User: The target is a YtkA-like domain-containing protein from Paenibacillus ginsengarvi, possibly one domain of it.
Target sequence: MYAVSIESPEQIKIKEVFSMTATLLNSSSNRVAIRHASKLFKFIIKDSKGKRVNVIAMADVGKVGPFGTNETLTEQYEYKLESPGQYEVSAIAVFQIGDGEHQENYELETNKLVIEVMR
Starting minibinder, 87 residues: GILINLNGKKRLYIYLDVSDPDRPIKVIAVLLPGEDEPVRVEFDEKEYILRFAVKSEEKADRVAKIVNEHWPEIMEAEPEIEPYLEN

The predicted pose of the binder on its target:
């Protein structure tokens, strides 16, 4: 069992750099091997019309490491919005658990939050 | 291609790579401050991800910051097929 969540400010000003934090929790009773790309999370920012406004960068780096019971992995993402209004934010964790023939693929989307961008 | 200037320096060049005509790729060549060689970045429109051969996460984050700062201009660009631009 793996759980994901995102935290963000509720209100920011236009052109103000803000930070979001996404968390992946290993709620299982097993210590496992986790694999993912250079970023564990793909952060998603959509405007009020549902249009994606940000792009995620992935370096040519794979990562592997242990992921113990009740351990969390977190990522922070900074962004700046140029127009006022409401934005919907979330993140998708993309990772693999296990080794070789027993590797399981996961794509888990966090809760959705609304950020109000003020002039 | 389309060239986006930053502070009097050419930093972004956008073009379409059609080496595989069934799969055109929008490419962004990014010249980082203090560097002589641009970084070639492929835009994955379906995943909304910038993919590049750079192994350095720090360099990748620097490129992503520049691209995001100009994202509306990049998304509105209609690039043509042309050779990679070096400056």
């Amino acid at each position: 069992m793996y759980a994901v969540s995102i935290e963000s400010p509720e209100q920011i000003k236009i052109k103000e750099v803000f930070s979001m934090t996404a968390t992946l929790l290993n709620s299982s009773s097993n210590r496992v091997a986790i694999r993912h790309a250079s970023k564990l999370f793909k952060f998603i920012i959509k405007d009020s019309k549902g249009k994606r406004v940000n792009v995620i960068a992935m370096a040519d780096v794979g990562k592997v490491g242990p992921f113990g019971t009740n351990e969390t992995l977190t990522e922070q993402y900074e962004y700046k919005l140029e127009s006022p209004g409401q934005y919907e934010v979330s993140a998708i964790a993309v990772f693999q658990i296990g080794d070789g023939e027993h590797q399981e693929n996961y794509e888990l989307e966090t809760n959705k939050l609304v950020i109000e961008v003020m002039r | 291609g389309i060239l986006i200037n930053l502070n009097g320096k050419k930093r972004l060049y956008i073009y379409l790579d059609v080496s595989d005509p069934d799969r055109p790729i929008k490419v962004i060549a990014v010249l980082l401050p203090g560097e002589d060689e641009p970084v070639r970045v492929e835009f994955d429109e379906k995943e909304y991800i910038l993919r590049f051969a750079v192994k350095s996460e720090e360099k990748a984050d620097r490129v992503a910051k520049i691209v995001n700062e100009h994202w509306p201009e990049i998304m509105e660009a209609e690039p043509e097929i042309e050779p990679y631009l070096e400056n």
How does this design sit?

Expert: Its strand 5 lies beside a strand of the target, with backbone hydrogen bonds from Tyr48 and Leu50 to the target's Ile56 and Met58. Leu50 packs on the target's Val55 and Ala57, while Phe43 and Trp71 also pack on that Val55. Charges frame this greasy center: the binder's Glu47, Lys55, Glu57 and Asp61 pair with the target's Lys42, Asp60, Lys63 and Lys39. Everything here, poses and outcomes alike, is expected from a structure prediction model and may not reflect real binding. Each step is compared with the template, the best design so far.

User: Step 1 combines Y48E, L50N, F52W and E57Q. What do the old residues touch, and how does it fare?

Expert: Tyr48 packs on the target's Arg52, Asn54 and Val55, Leu50 on its Val55 and Ala57, and Phe52 on its Ala57. Glu57 packs on the target's Ser38 and pairs with its Lys63. The combination scores far below the template, and the model offers no placement firm enough to read new contacts from. L50N may contribute, since it sets a polar amide against nonpolar side chains, but the four substitutions cannot be separated.

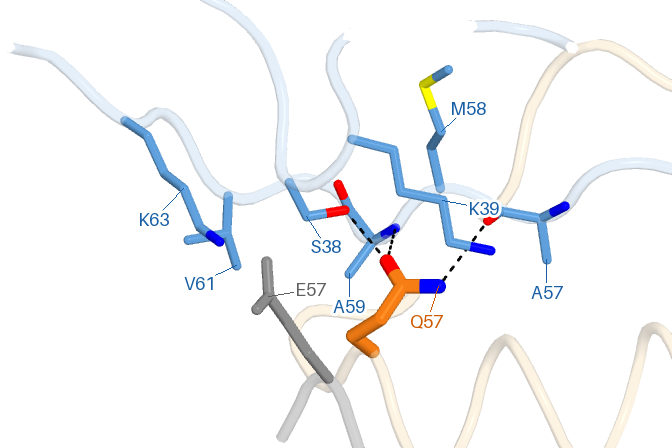
Close-up of E57Q, with the old side chain in gray, the new one in orange and target residues including Ser38 and Lys63 in blue. These views use one predicted model apiece and draw its polar contacts as dashes; the text goes by what most predictions agree on, which may be fewer bonds.

User: Step 2 pairs I49T with F52Y. What happens there?

Expert: Ile49 packs on the target's Lys42 and Met58, and Phe52 on its Ala57. The pair scores above the template, so both substitutions are carried forward. Thr49 now packs on the target's Ile56 and Tyr52 on its Ala59, while the binder's Lys55 gains packing on the target's Val61. Tyrosine keeps the aromatic ring and adds a polar hydroxyl, which may suit this mixed surface, though the share owed to each substitution is unknown.

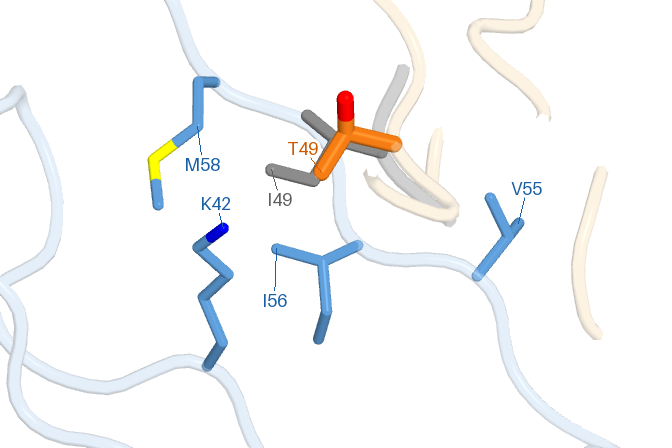
Close-up of I49T near the target's Lys42, Val55, Ile56 and Met58.

User: Step 3 is Y48K alone. What is at stake?

Expert: Tyr48 packs on the target's Arg52, Asn54 and Val55, and its backbone bonds to that of Ile56. The variant scores far below the template, which stays as it was. No reliable pose emerges, so Lys48's contacts are unknown. A likely reason is like charge: lysine would face the target's Arg52.

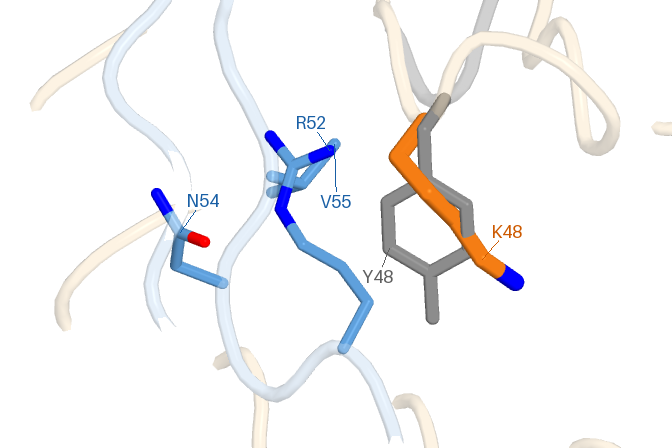
Close-up of Y48K near the target's Arg52, Asn54 and Val55.

User: Step 4 brings F43Q, E47V, Y48W and E69Y together. What do those positions do beforehand?

Expert: Phe43 packs on the target's Val55, Glu47 forms a salt bridge with its Lys42, and Tyr48 covers its Arg52, Asn54 and Val55. Glu69 has no lasting contact with the target. This set scores far below the template, and the modelled complex is too uncertain to show what replaces those contacts. Losing the negative charge opposite Lys42 through E47V could be part of it, but nothing here isolates that.

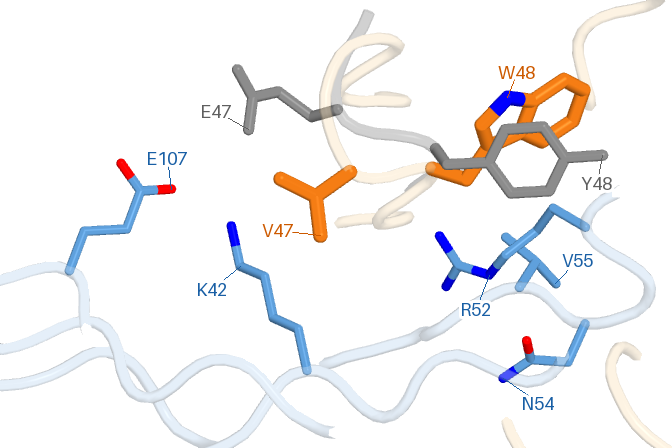
Close-up of Y48W and E47V, with the target's Lys42, Arg52, Asn54, Val55 and Glu107.

User: Step 5 applies T49V, A53Y, K55E and N68D to the step 2 design. What does each old residue contribute?

Expert: Thr49 packs on the target's Ile56, and Ala53 only grazes its Asp60. Lys55 pairs with that Asp60, hydrogen-bonds to its backbone, and packs on it and Val61. Asn68 hydrogen-bonds to the backbone of the target's Val55 and to its Tyr79, which it also packs against. The outcome is far below the template. Val49 shifts to the target's Met58 and Tyr53 packs on its Asp60, but Glu55 has no steady contact and Asp68 has only a faint one with Tyr79. Leu50 also loses its packing on the target's Ala57. K55E probably hurts by placing like charges together at Asp60; the other shares are unclear.

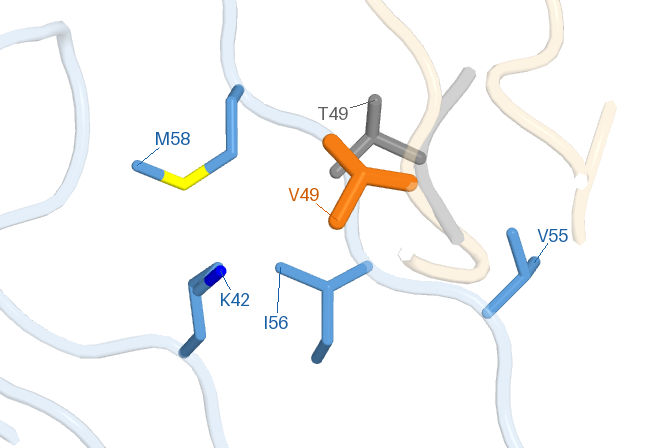
Close-up of T49V near the target's Lys42, Val55, Ile56 and Met58.

User: Step 6 tries L50K, Y52S, E57Q and E69S. How does that set compare?

Expert: Leu50 packs on the target's Val55 and Ala57, Tyr52 on its Ala59, and Glu57 on its Ser38 while pairing with Lys63; Glu69 makes no steady contact. Again the score falls far below the template, without a dependable arrangement to inspect. Serine is much smaller than tyrosine, so Y52S may leave the surface poorly covered, but it arrives with three other substitutions.

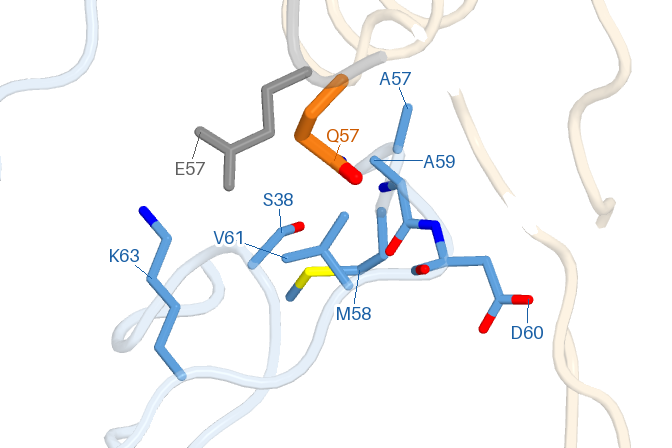
Close-up of E57Q, the variant laid onto the earlier design's pose, with target residues including Ser38, Asp60 and Lys63.

User: Step 7 uses F43V, Y48H, L50K and Y52W. Which contacts are involved?

Expert: Phe43, Tyr48 and Leu50 all pack on the target's Val55; Tyr48 also reaches its Arg52 and Asn54, Leu50 its Ala57, and Tyr52 its Ala59. The result scores far below the template, and the prediction does not settle on a trustworthy interface. L50K plausibly contributes by putting a charge among nonpolar side chains, though the blame cannot be divided.

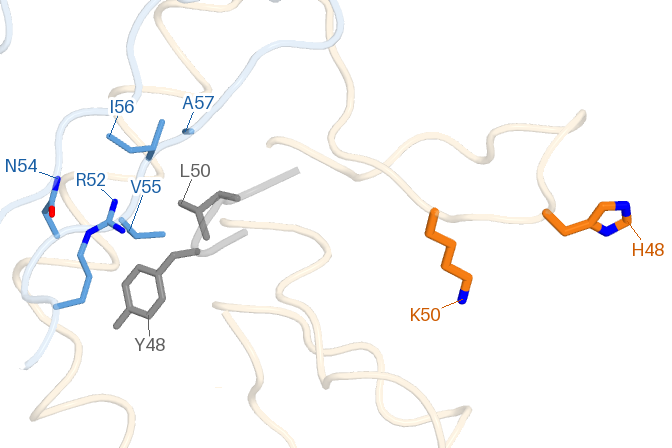
Close-up of Y48H and L50K, the variant laid onto the earlier design's pose, near the target's Arg52, Asn54, Val55, Ile56 and Ala57.

User: Step 8 makes K55E alone. What does it show?

Expert: Lys55 pairs with the target's Asp60, bonds to its backbone, and packs on it and Val61. The substitution scores below the template, though by less than the step 5 set that contains it. Glu55 keeps no steady contact with the target. Tyr52 gains packing on the target's Ala57 and a backbone bond with its Asp60, while Val54 loses its own backbone bond there. Repulsion between two negative charges is the likely reason.

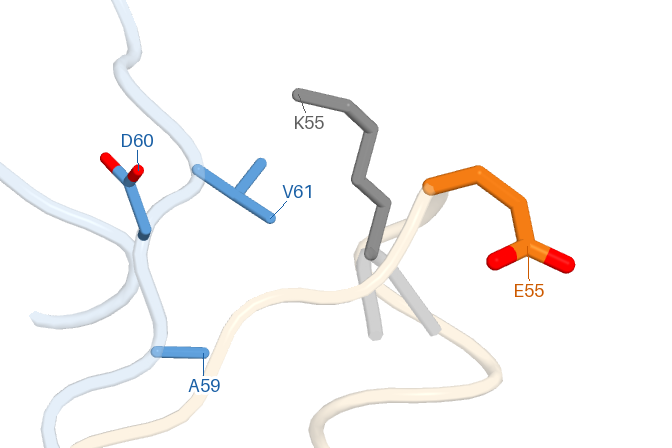
Close-up of K55E near the target's Ala59, Asp60 and Val61.

User: Step 9 joins F43E and L50F. What do they replace?

Expert: Both old residues pack on the target's Val55, and Leu50 also covers its Ala57. Together the substitutions score far below the template, and the pose is too doubtful to yield contacts. F43E may matter because it turns a charge toward nonpolar Val55, but L50F is not tested separately.

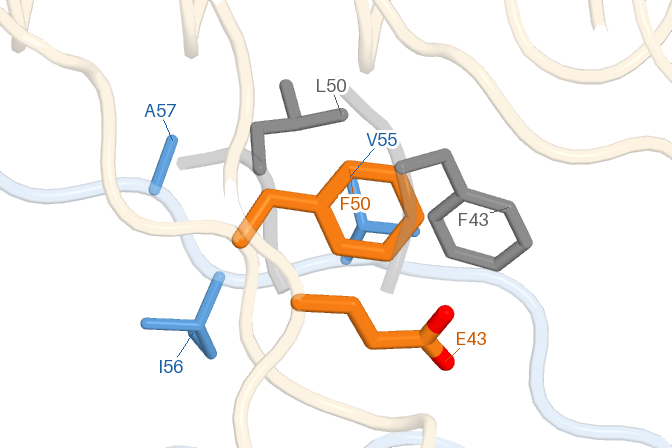
Close-up of L50F and F43E near the target's Val55, Ile56 and Ala57.

User: Step 10 is L50K with A53L. How does this smaller set do?

Expert: Leu50 packs on the target's Val55 and Ala57; Ala53 makes only marginal contact with its Asp60. The pair scores far below the template, again with no binding mode the model can commit to. A charged lysine in leucine's greasy setting is a reasonable suspect, although A53L could also contribute.

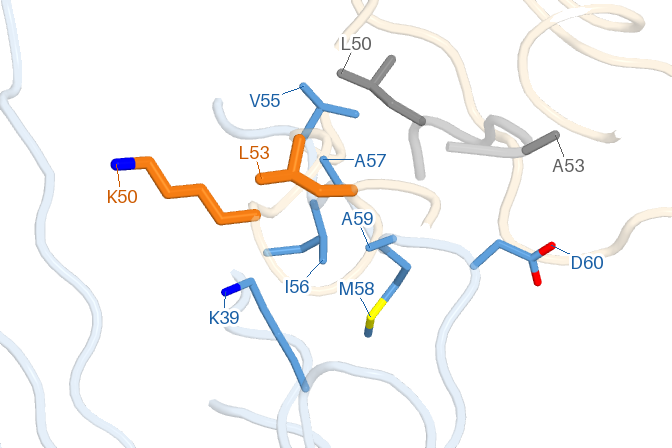
Close-up of L50K and A53L, the variant laid onto the earlier design's pose, with target residues including Val55, Ala57 and Asp60.

User: Step 11 makes N68E alone. What changes on the helix?

Expert: Asn68 hydrogen-bonds to the backbone of the target's Val55 and to its Tyr79, packing on the latter. N68E scores above the template and is carried forward. Glu68 forms a salt bridge with the target's Lys39, bonds to the backbone of its Ala57 and packs there. Tyr52 now also packs on the target's Ala57 and Met58, while Lys55 loses its packing on Asp60. The new pairing of opposite charges probably helps.

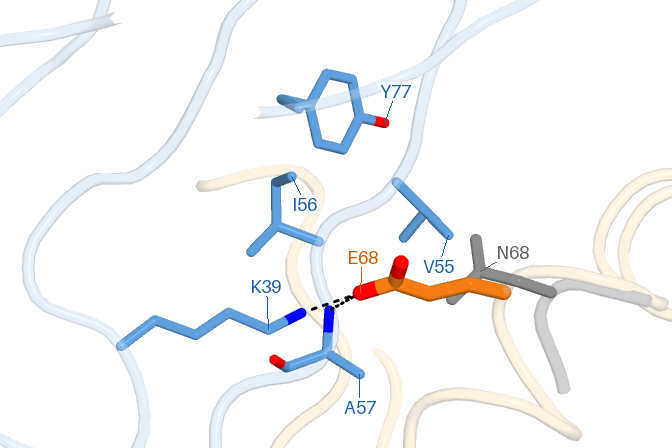
Close-up of N68E, the old binder laid onto the new pose, near target residues including Lys39 and Ala57.

User: Step 12 changes Y48F, T49I, Y52L and E68N. What does the template have at those positions?

Expert: Tyr48 packs on the target's Arg52, Asn54 and Val55, Thr49 only brushes nearby residues, and Tyr52 packs on Ala57, Met58 and Ala59. Glu68 pairs with the target's Lys39 and packs on its Ala57. The set scores far below the template. Phe48 loses the target's Asn54, Ile49 packs on its Lys42 and Met58, and Leu52 keeps just a backbone bond with Met58. Asn68 returns to the target's Val55 backbone and Tyr79. Giving up the charge opposite Lys39 probably costs something, as step 11 suggests, but the other three substitutions share the result.

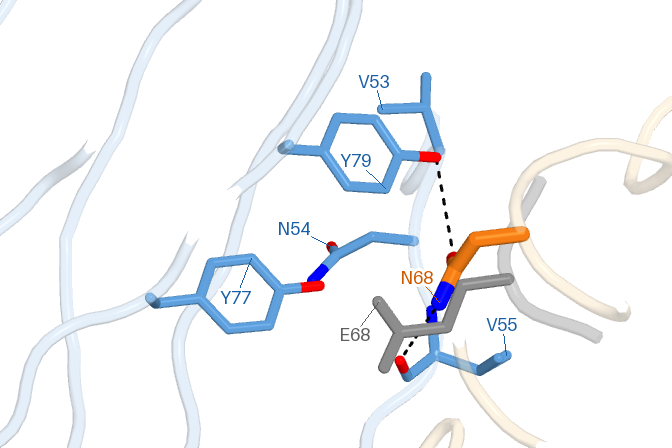
Close-up of E68N, the old binder laid onto the new pose, near target residues including Val55, Tyr77 and Tyr79.

User: Step 13 combines E47D, Y52E, A60H and E68K. What might that disturb?

Expert: Glu47 pairs with the target's Lys42 and Glu68 with its Lys39, Tyr52 packs on Ala57, Met58 and Ala59, and Ala60 lightly touches Ser38, Ala59 and Val61. The combination scores far below the template, and its predicted placement is too unsure to interpret. E68K would set like charges against each other at Lys39, a plausible but unisolated cause.

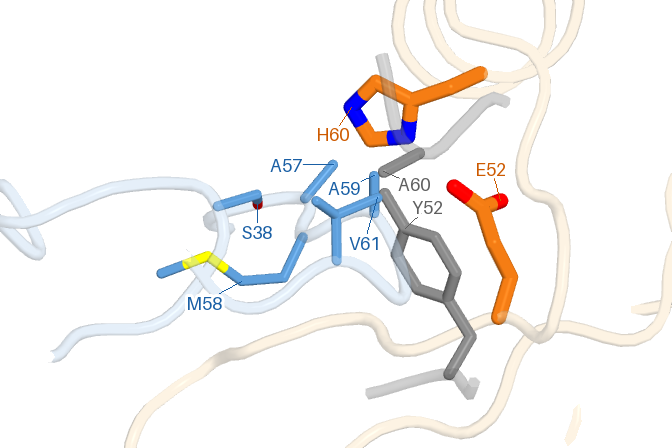
Close-up of Y52E and A60H near target residues including Ser38, Ala57, Met58 and Ala59.

User: Step 14 pairs F43Y with R51Y. What do the tyrosines replace?

Expert: Phe43 packs on the target's Val55, while Arg51 sits near its Lys42, a like charge. The pair scores level with the template, so neither substitution is carried forward. Tyr43 still packs on Val55, and Tyr51 hydrogen-bonds to the target's Lys42 and packs on its Met58. Meanwhile Tyr48 gains a backbone bond with Ile56 but loses its packing on Asn54 and Val55. Gains and losses may simply offset each other.

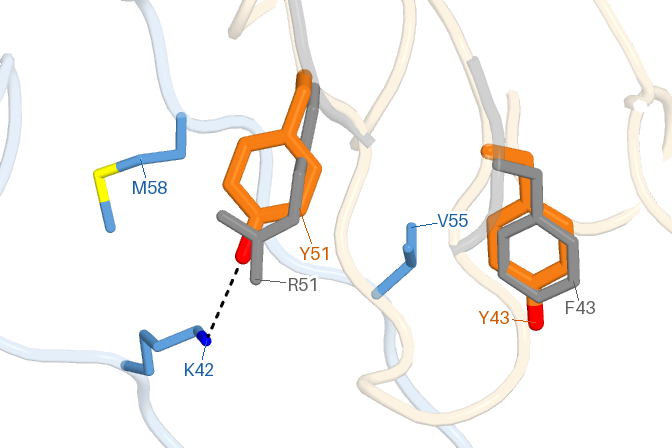
Close-up of R51Y and F43Y near the target's Lys42, Val55 and Met58.

User: Step 15 introduces E47R, Y52R, A53G and E68Y. How does the template use those residues?

Expert: Glu47 and Glu68 pair with the target's Lys42 and Lys39, Tyr52 packs along its Ala57, Met58 and Ala59, and Ala53 grazes its Asp60. The outcome is far below the template, with no stable picture of the new side chains. E47R would bring a positive charge toward Lys42, which may hurt, though the set leaves that unproven.

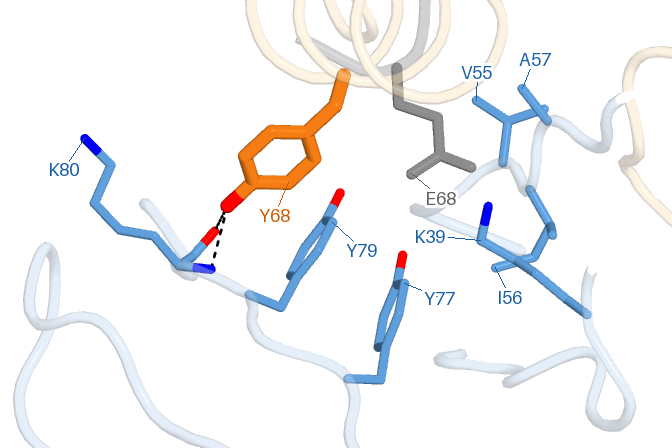
Close-up of E68Y near target residues including Lys39, Ala57 and Tyr79.

User: Step 16 returns to F43Y and R51Y, adding K10A and Y48N. What does the fuller set do?

Expert: Lys10 has no steady target contact, Phe43 packs on Val55, Tyr48 on Arg52, Asn54 and Val55, and Arg51 sits near Lys42. The set scores above the template, and all four substitutions are carried forward. Asn48 packs on the target's Arg52 and bonds to the backbone of its Asn54. Tyr43 keeps Val55, Tyr51 packs on Met58, and Thr49 now hydrogen-bonds to Lys42. Ala10 still touches nothing steadily. Since the two tyrosines alone score level in step 14, the gain comes with adding K10A and Y48N, which are not separated; asparagine's uncharged polar side chain may suit this spot.

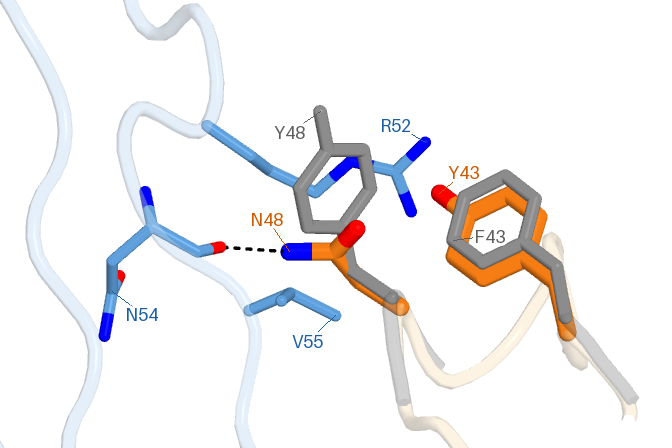
Close-up of Y48N and F43Y near the target's Arg52, Asn54 and Val55.

User: Step 17 is L50W alone. Does the larger side chain fit?

Expert: Leu50 packs on the target's Val55 and Ala57, with backbone bonds to Ile56 and Met58. L50W scores far below the template, even though Trp50 keeps all of those contacts. Nearby, Tyr43 loses Val55, Glu45 its backbone bond to Arg52, and Thr49 its bond to Lys42. Tryptophan's bulk may disturb its neighbors, but the contacts do not fully explain so large a drop.

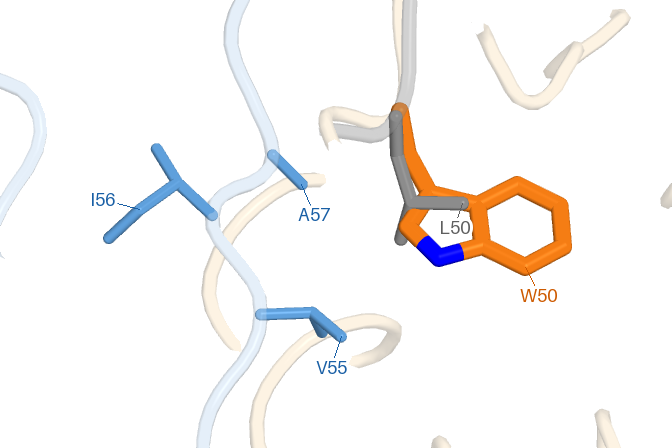
Close-up of L50W near the target's Val55, Ile56 and Ala57.

User: Which design comes out best overall?

Expert: The step 16 design does, scoring far above the start. It carries K10A, F43Y, Y48N, I49T, R51Y, F52Y and N68E.
Best design: GILINLNGKARLYIYLDVSDPDRPIKVIAVLLPGEDEPVRVEYDEKENTLYYAVKSEEKADRVAKIVEEHWPEIMEAEPEIEPYLEN

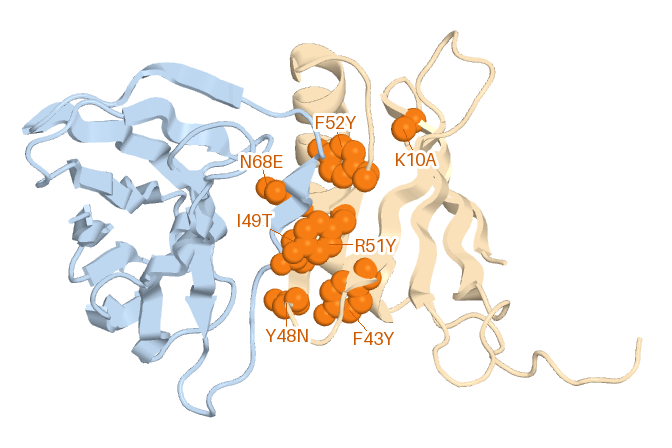
The whole final complex, target pale blue and binder pale orange, with side chains that differ from the start as orange spheres.

User: So what does this target want from a binder?

Expert: The predictions favor a compact, nonpolar center with matched charges around it. Leucine at 50 faces the target's Val55 and Ala57; tryptophan alone fails there, and asparagine, lysine and phenylalanine fail in sets. Position 52 favors tyrosine, and position 43 an aromatic, either phenylalanine or tyrosine.

Around that center, Glu47 answers the target's Lys42, Glu57 its Lys63, and Glu68 its Lys39. Only the benefit of Glu68 over asparagine is isolated; replacements at 47 and 57 fail only in combinations. Lys55 suits Asp60, and reversing its charge alone lowers the score. At 48, near Arg52, lysine alone is strongly disfavored, while asparagine belongs to the best set. Threonine at 49 and tyrosine at 51 also appear in that design, though their separate effects remain unknown.

The things to avoid, then, are charge or extra bulk at 50 and like charges facing the target's Lys39, Lys42, Arg52 or Asp60.